Q: The target is the glycine cleavage system H protein from Pseudomonadota.

Target sequence: MNAPADLKYTNTHAWLEDMGDNKYRVGITDYAQDELGDIVYVEPPEVDKQYAQIEECAVVESVKSTSDIYCPLSGVVVEINPALEDSPEIINTEPYSDGWIFILKASDISEMDELIDADEYSALIEEG

Starting minibinder: PASYDAFSEEFRERILRDFRKYIRRELRRKFGGKKKVSKDDRRRFVQRMFEEFLRRAYLELKRR

Every structure and outcome here is computed, and none is measured.

What does the first step, R20Y+R28L, do?

A: It scores below the starting design, our initial reference. Binder Arg20 hydrogen-bonds to the backbone of target Ile39, lies against Val40 and Pro88, and forms a salt bridge with Glu89, while binder Arg28 pairs with target Glu85. Both charges disappear, but the variant's pose is uncertain and neither mutation can be singled out.

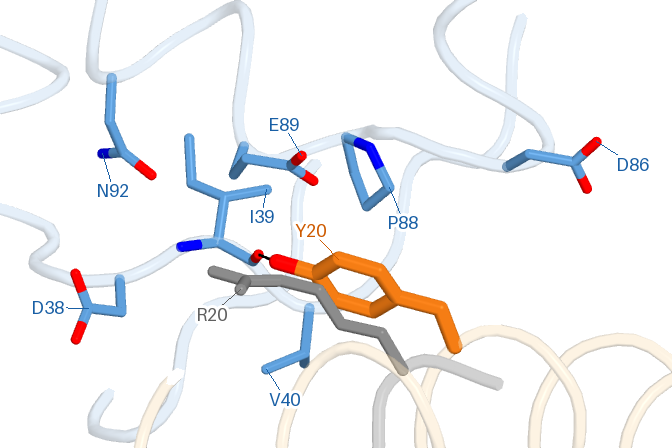
R20Y near target Ile39, Val40 and Glu89, with the old side chain gray, the new one orange and target residues blue. The close-ups each come from a single predicted structure, whose polar contacts are dashed; only those that persist from model to model count as bonds in the text.

Q: And R20Y+F50Y?

A: Computed binding goes down, again without a reliable pose. Besides losing Arg20, the binder gains a hydroxyl on Phe50, which in the reference rests against the nonpolar target Val63. Either change could be responsible.

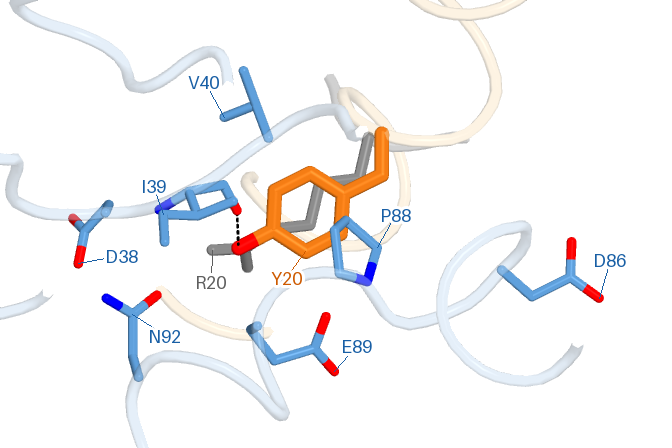
R20Y with target Asp38, Ile39, Val40, Pro88 and Glu89.

Q: What about L16Q, in the binder's second helix?

A: This scores below the reference. Leu16 leans against target Asp38. Glutamine's placement is unclear, but a polar amide may be a poor substitute for leucine's hydrophobic surface.

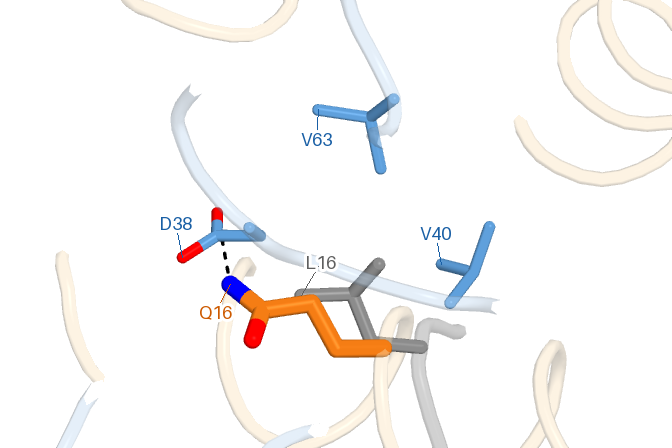
L16Q beside target Asp38, Val40 and Val63.

Q: How does R28F fare?

A: It scores about level with the reference. Phenylalanine cannot reproduce the salt bridge to target Glu85, so that pairing seems dispensable here, though the variant's pose is too uncertain to show what the ring does.

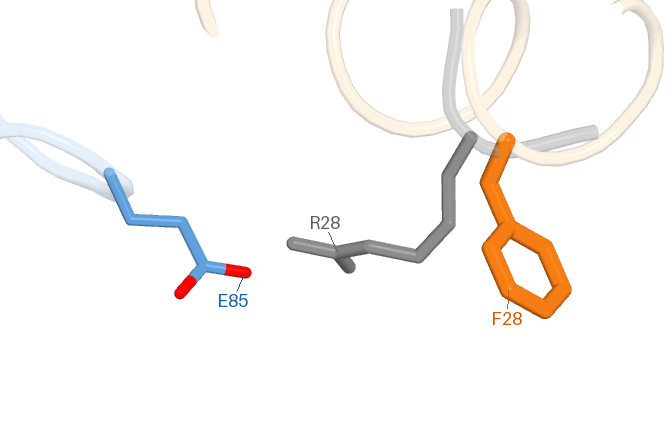
R28F and target Glu85.

Q: What happens with R24A?

A: Computed binding hardly changes. Binder Arg24 touches target Glu85 and forms a salt bridge with Asp86, whereas alanine only grazes Tyr41 and Glu85. This charge pair apparently adds little on balance.

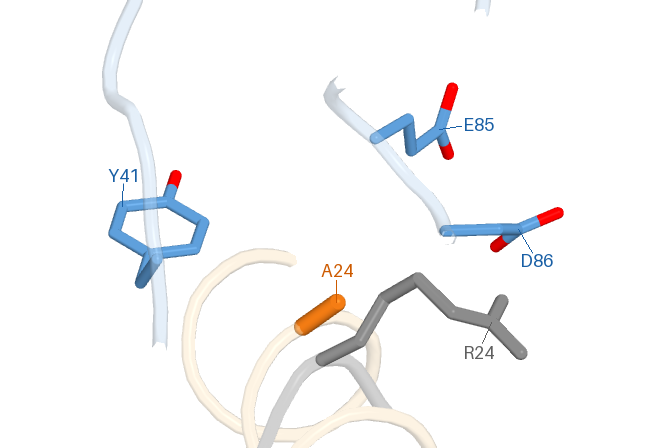
R24A near target Tyr41, Glu85 and Asp86.

Q: And R43F, in the third helix?

A: The score is much the same. Binder Arg43 rests on target Thr66, and the ring extends that contact to Lys64 and Ser65. Binder Lys39 gives up its salt bridge to target Glu56 and meets Thr66, while binder Arg24 gains a hydrogen bond to the Glu85 backbone.

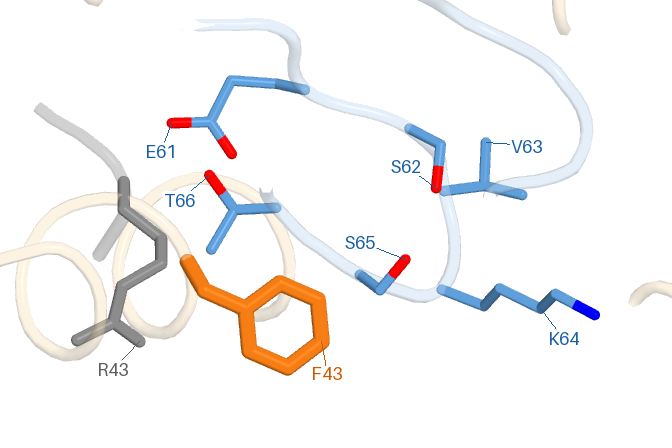
R43F alongside target Lys64, Ser65 and Thr66.

Q: What comes of E10A+R28K?

A: Computed binding holds steady. Binder position 10 has no lasting target contact with either residue, and Lys28 keeps the positive charge and the salt bridge to target Glu85. Binder Arg43 adds hydrogen bonds to the backbone of target Ser62 and Ser65, with no net benefit.

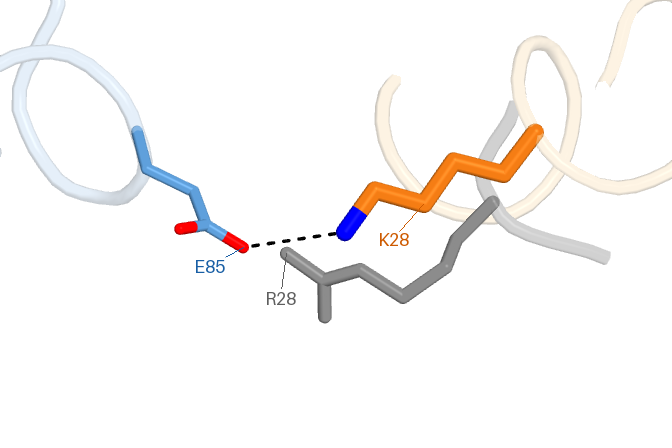
R28K and target Glu85.

Q: What about R42N+R43E?

A: The pair scores below the reference, which is still the starting design. Binder Arg42 had a salt bridge to target Glu43, and binder Arg43 touched Thr66. Trading two positive charges for an amide and an acid may suit this acidic surface poorly, but no dependable pose supports that reading.

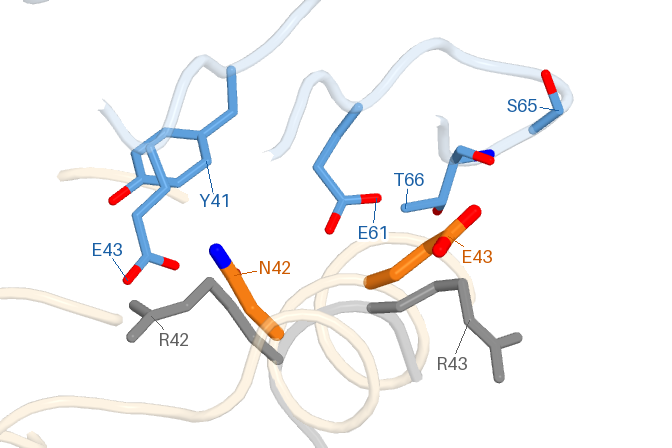
R42N+R43E laid onto the earlier design's pose, near target Glu43, Glu61 and Thr66.

Q: What does R20F do?

A: Computed binding goes down, and the pose is unresolved. This time the mutation at binder position 20 stands alone. Phenylalanine can neither donate a hydrogen bond to the target Ile39 backbone nor pair with Glu89, and losing those interactions could also explain both results with tyrosine.

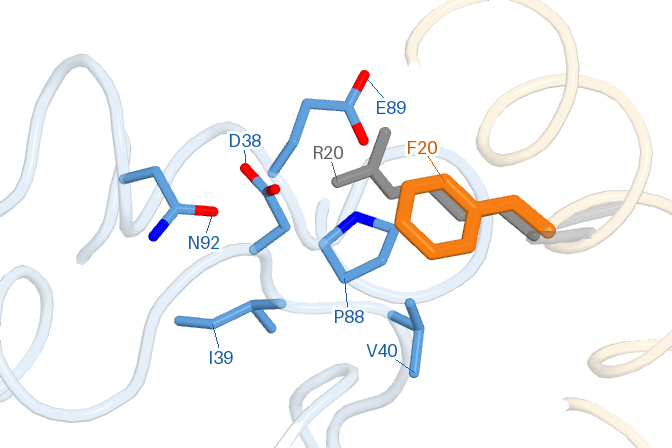
R20F laid onto the earlier design's pose, near target Ile39, Val40 and Glu89.

Q: And R43L?

A: It roughly ties with the reference. Leucine lies against target Lys64 and Ser65 instead of Thr66. Binder Arg42 gains a salt bridge to target Glu61, and binder Arg24 a hydrogen bond to the Glu85 backbone. Position 43 appears not to need its charge.

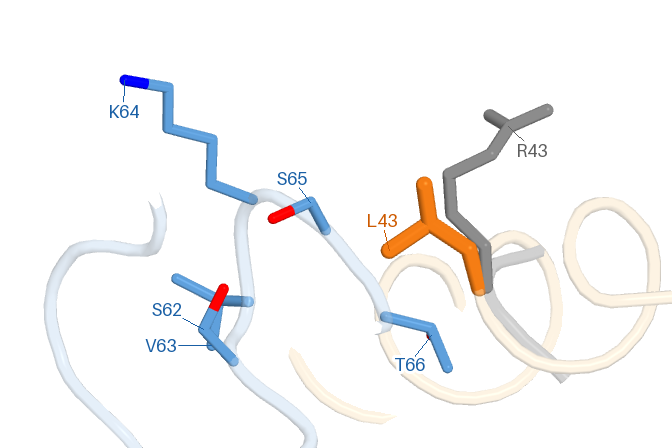
R43L near target Lys64, Ser65 and Thr66, with the old binder laid onto the new pose.

Q: How about I23H?

A: It scores below the reference. Binder Ile23 only brushes target Val40, so its contacts explain little, and the variant cannot be placed reliably. A polar ring may fit badly beside that nonpolar residue.

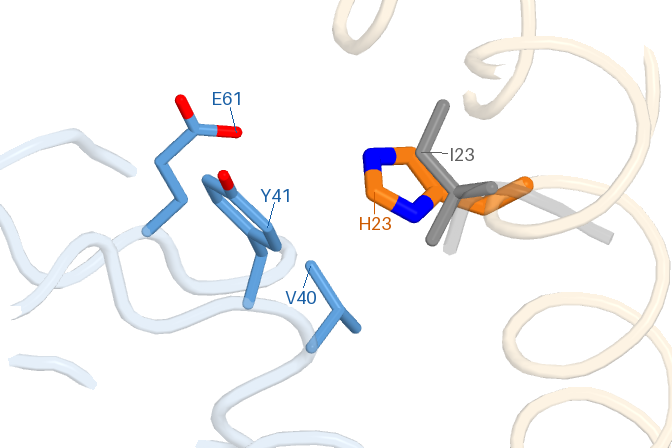
I23H near target Val40, Tyr41 and Glu61.

Q: What is the effect of R42M+Q47N?

A: Computed binding is essentially unchanged. Met42 exchanges the salt bridge to target Glu43 for contact with Glu61, and Asn47 stays at the fringe near target Val63. Binder Arg43 leaves target Thr66 to pair with Glu61 and hydrogen-bond to the backbone of Ser62 and Val63, perhaps compensating.

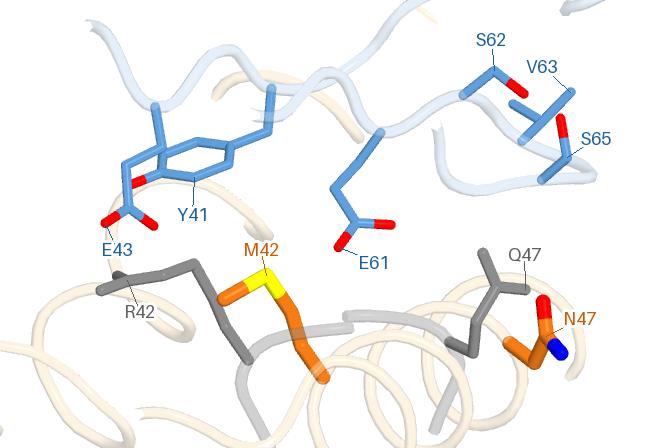
R42M+Q47N with target Glu43, Glu61, Ser62 and Val63.

Q: And K34V, in the loop between the second and third helices?

A: It scores above the reference and replaces it. Neither residue at binder position 34 contacts the target steadily, so the effect may be indirect, perhaps through valine restricting the loop. Binder Arg42 and Arg43 gain salt bridges to target Glu61, and Arg43 bonds to the Ser62 backbone instead of touching Thr66. Binder Arg20 slips off target Pro88.

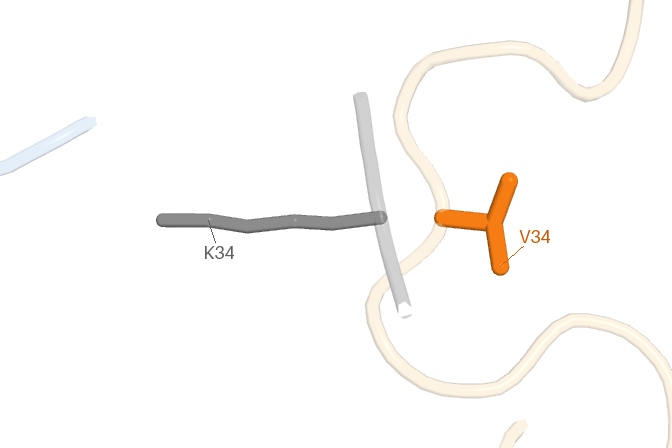
K34V, with no target residue close enough to be drawn.

Q: What does R24K+L27I do on that background?

A: Computed binding goes up, and both mutations are carried forward. Lys24 keeps the contact with target Glu85 and the salt bridge to Asp86, though not arginine's hydrogen bond to the Asp86 backbone. Ile27 sits against target Tyr41 as leucine did, and binder Arg20 regains target Pro88. A subtly better fit is plausible, but neither mutation can be credited alone.

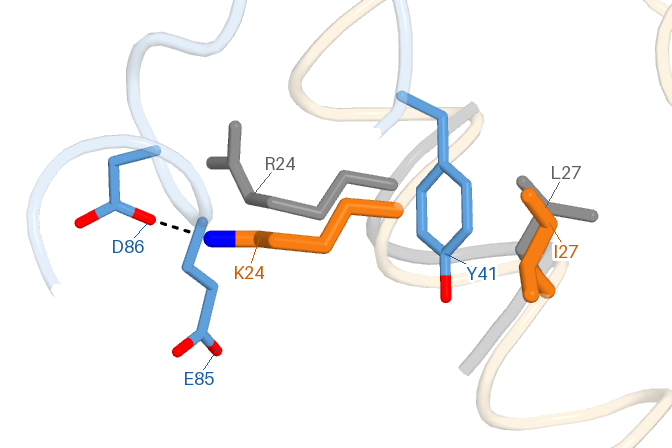
R24K+L27I facing target Tyr41, Glu85 and Asp86.

Q: What about G33S, in the loop?

A: This scores above the reference and becomes the new one. Glycine made no steady contact, whereas serine hydrogen-bonds to target Glu43, which may anchor the loop. Binder Ile23 settles against target Val40, and binder Lys24 shifts to lie against Tyr41 and form a salt bridge with Glu85. The links from binder Tyr4 to target Asp38 and from binder Lys39 to target Glu56 are lost.

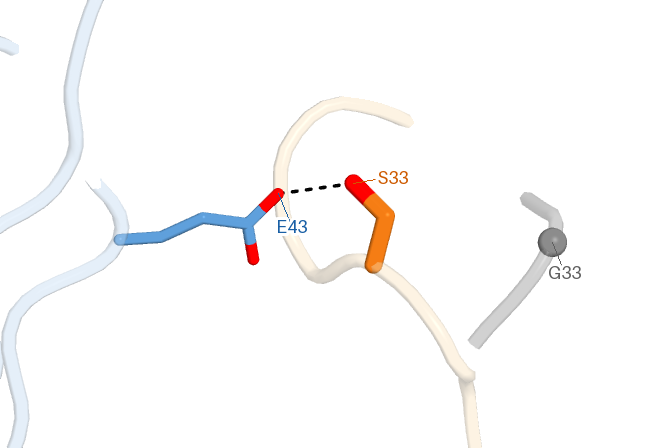
G33S and target Glu43, with the old binder laid onto the new pose.

Q: And R28T?

A: Computed binding goes down. Threonine loses the salt bridge to target Glu85 and makes no steady contact. Binder Lys39 also loses its packing against target Asp68, although binder Tyr4 recovers its bond to Asp38. Since phenylalanine was tolerated on the starting design, side-chain size or threonine's poor fit in helices may matter as well as charge.

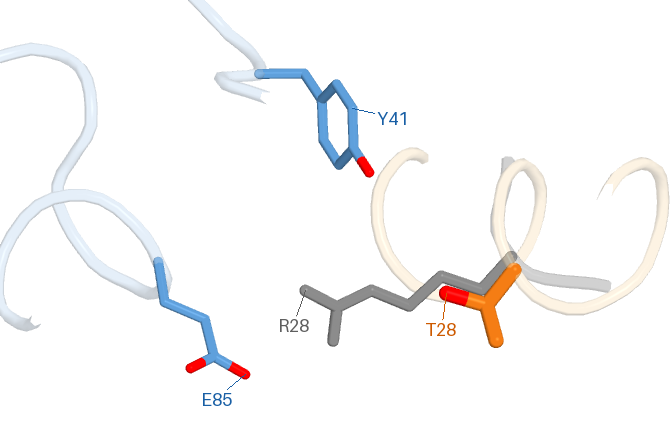
R28T near target Tyr41 and Glu85.

Q: How does K35H+R42N fare?

A: It scores far below the reference. Binder Lys35 lay against target Glu43 and hydrogen-bonded to the backbone of Pro44 and Cys57; histidine loses the Cys57 bond and touches Ala58. Binder Arg42 spanned target Val59, Glu61 and Thr66 and paired with Asp68, whereas the shorter asparagine only hydrogen-bonds to Glu61. The backbone of binder Val34 also loses its bond to target Glu43. The loop and adjoining helix seem to loosen, but the two mutations' shares are unknown.

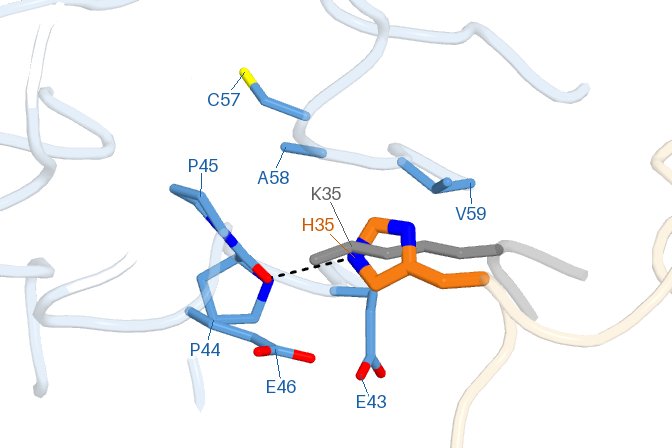
K35H among target Glu43, Pro44, Cys57 and Ala58.

Q: And R43E by itself?

A: Computed binding stays about where it was, so the reference stands. Glutamate keeps arginine's contact with target Ser65, touches Thr66 and hydrogen-bonds to its backbone. Binder Arg42 gains a hydrogen bond to Thr66, and binder Gln47 meets target Lys64. This tolerance casts suspicion on R42N in the earlier R42N+R43E pair, although the background differs.

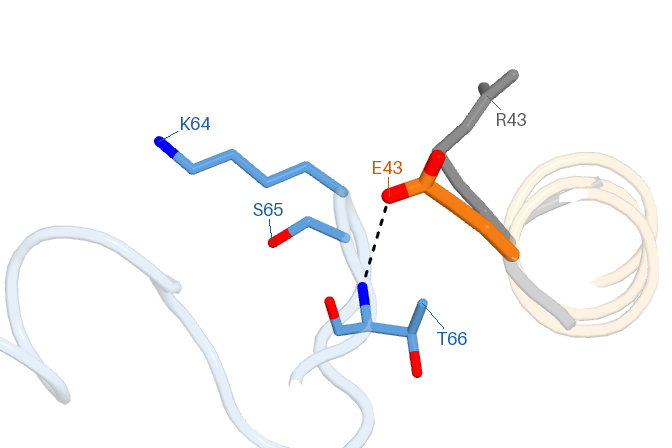
R43E beside target Lys64, Ser65 and Thr66.

Q: Which design is best overall?

A: The one carrying R24K+L27I+G33S+K34V. It scores far above the start, and its interface is predicted with confidence.

Final sequence: PASYDAFSEEFRERILRDFRKYIKREIRRKFGSVKKVSKDDRRRFVQRMFEEFLRRAYLELKRR

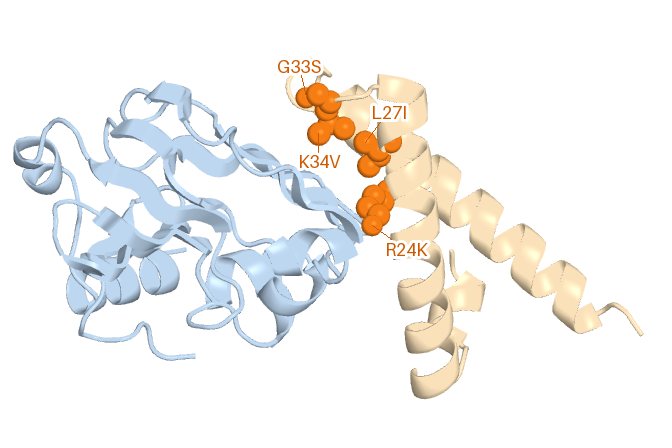
The final complex, with the target pale blue, the binder pale orange and side chains that differ from the start as orange spheres.

Q: What does this target want from a binder?

A: The predictions favor hydrophobic contacts flanked by positive charges. In the binder's second helix, Phe19 and Ile23 cover target Val40, Ile27 meets Tyr41, and Leu16 lies against Asp38. Arginine is favored at binder position 20, reaching the target Ile39 backbone and Glu89. Binder Lys24 and Arg28 face the acidic Glu85 and Asp86, though their charges were not essential in the starting design.

In the binder's loop, the predictions favor a small hydrogen-bond donor at 33 for target Glu43, and valine at 34, which ends up against Glu43 and Val59. Lys35 reaches the target backbone at Pro44 and Cys57. In the third helix, binder Lys39 and Arg42 pair with target Asp68, while binder Val46 meets Glu61 and Phe50 meets Val63. Position 43 accepts aromatic, aliphatic or acidic side chains.

They disfavor aromatic rings at binder position 20, glutamine at 16, histidine at 23 and threonine at 28. Asparagine at 42 is suspect too, though it appears only alongside other mutations.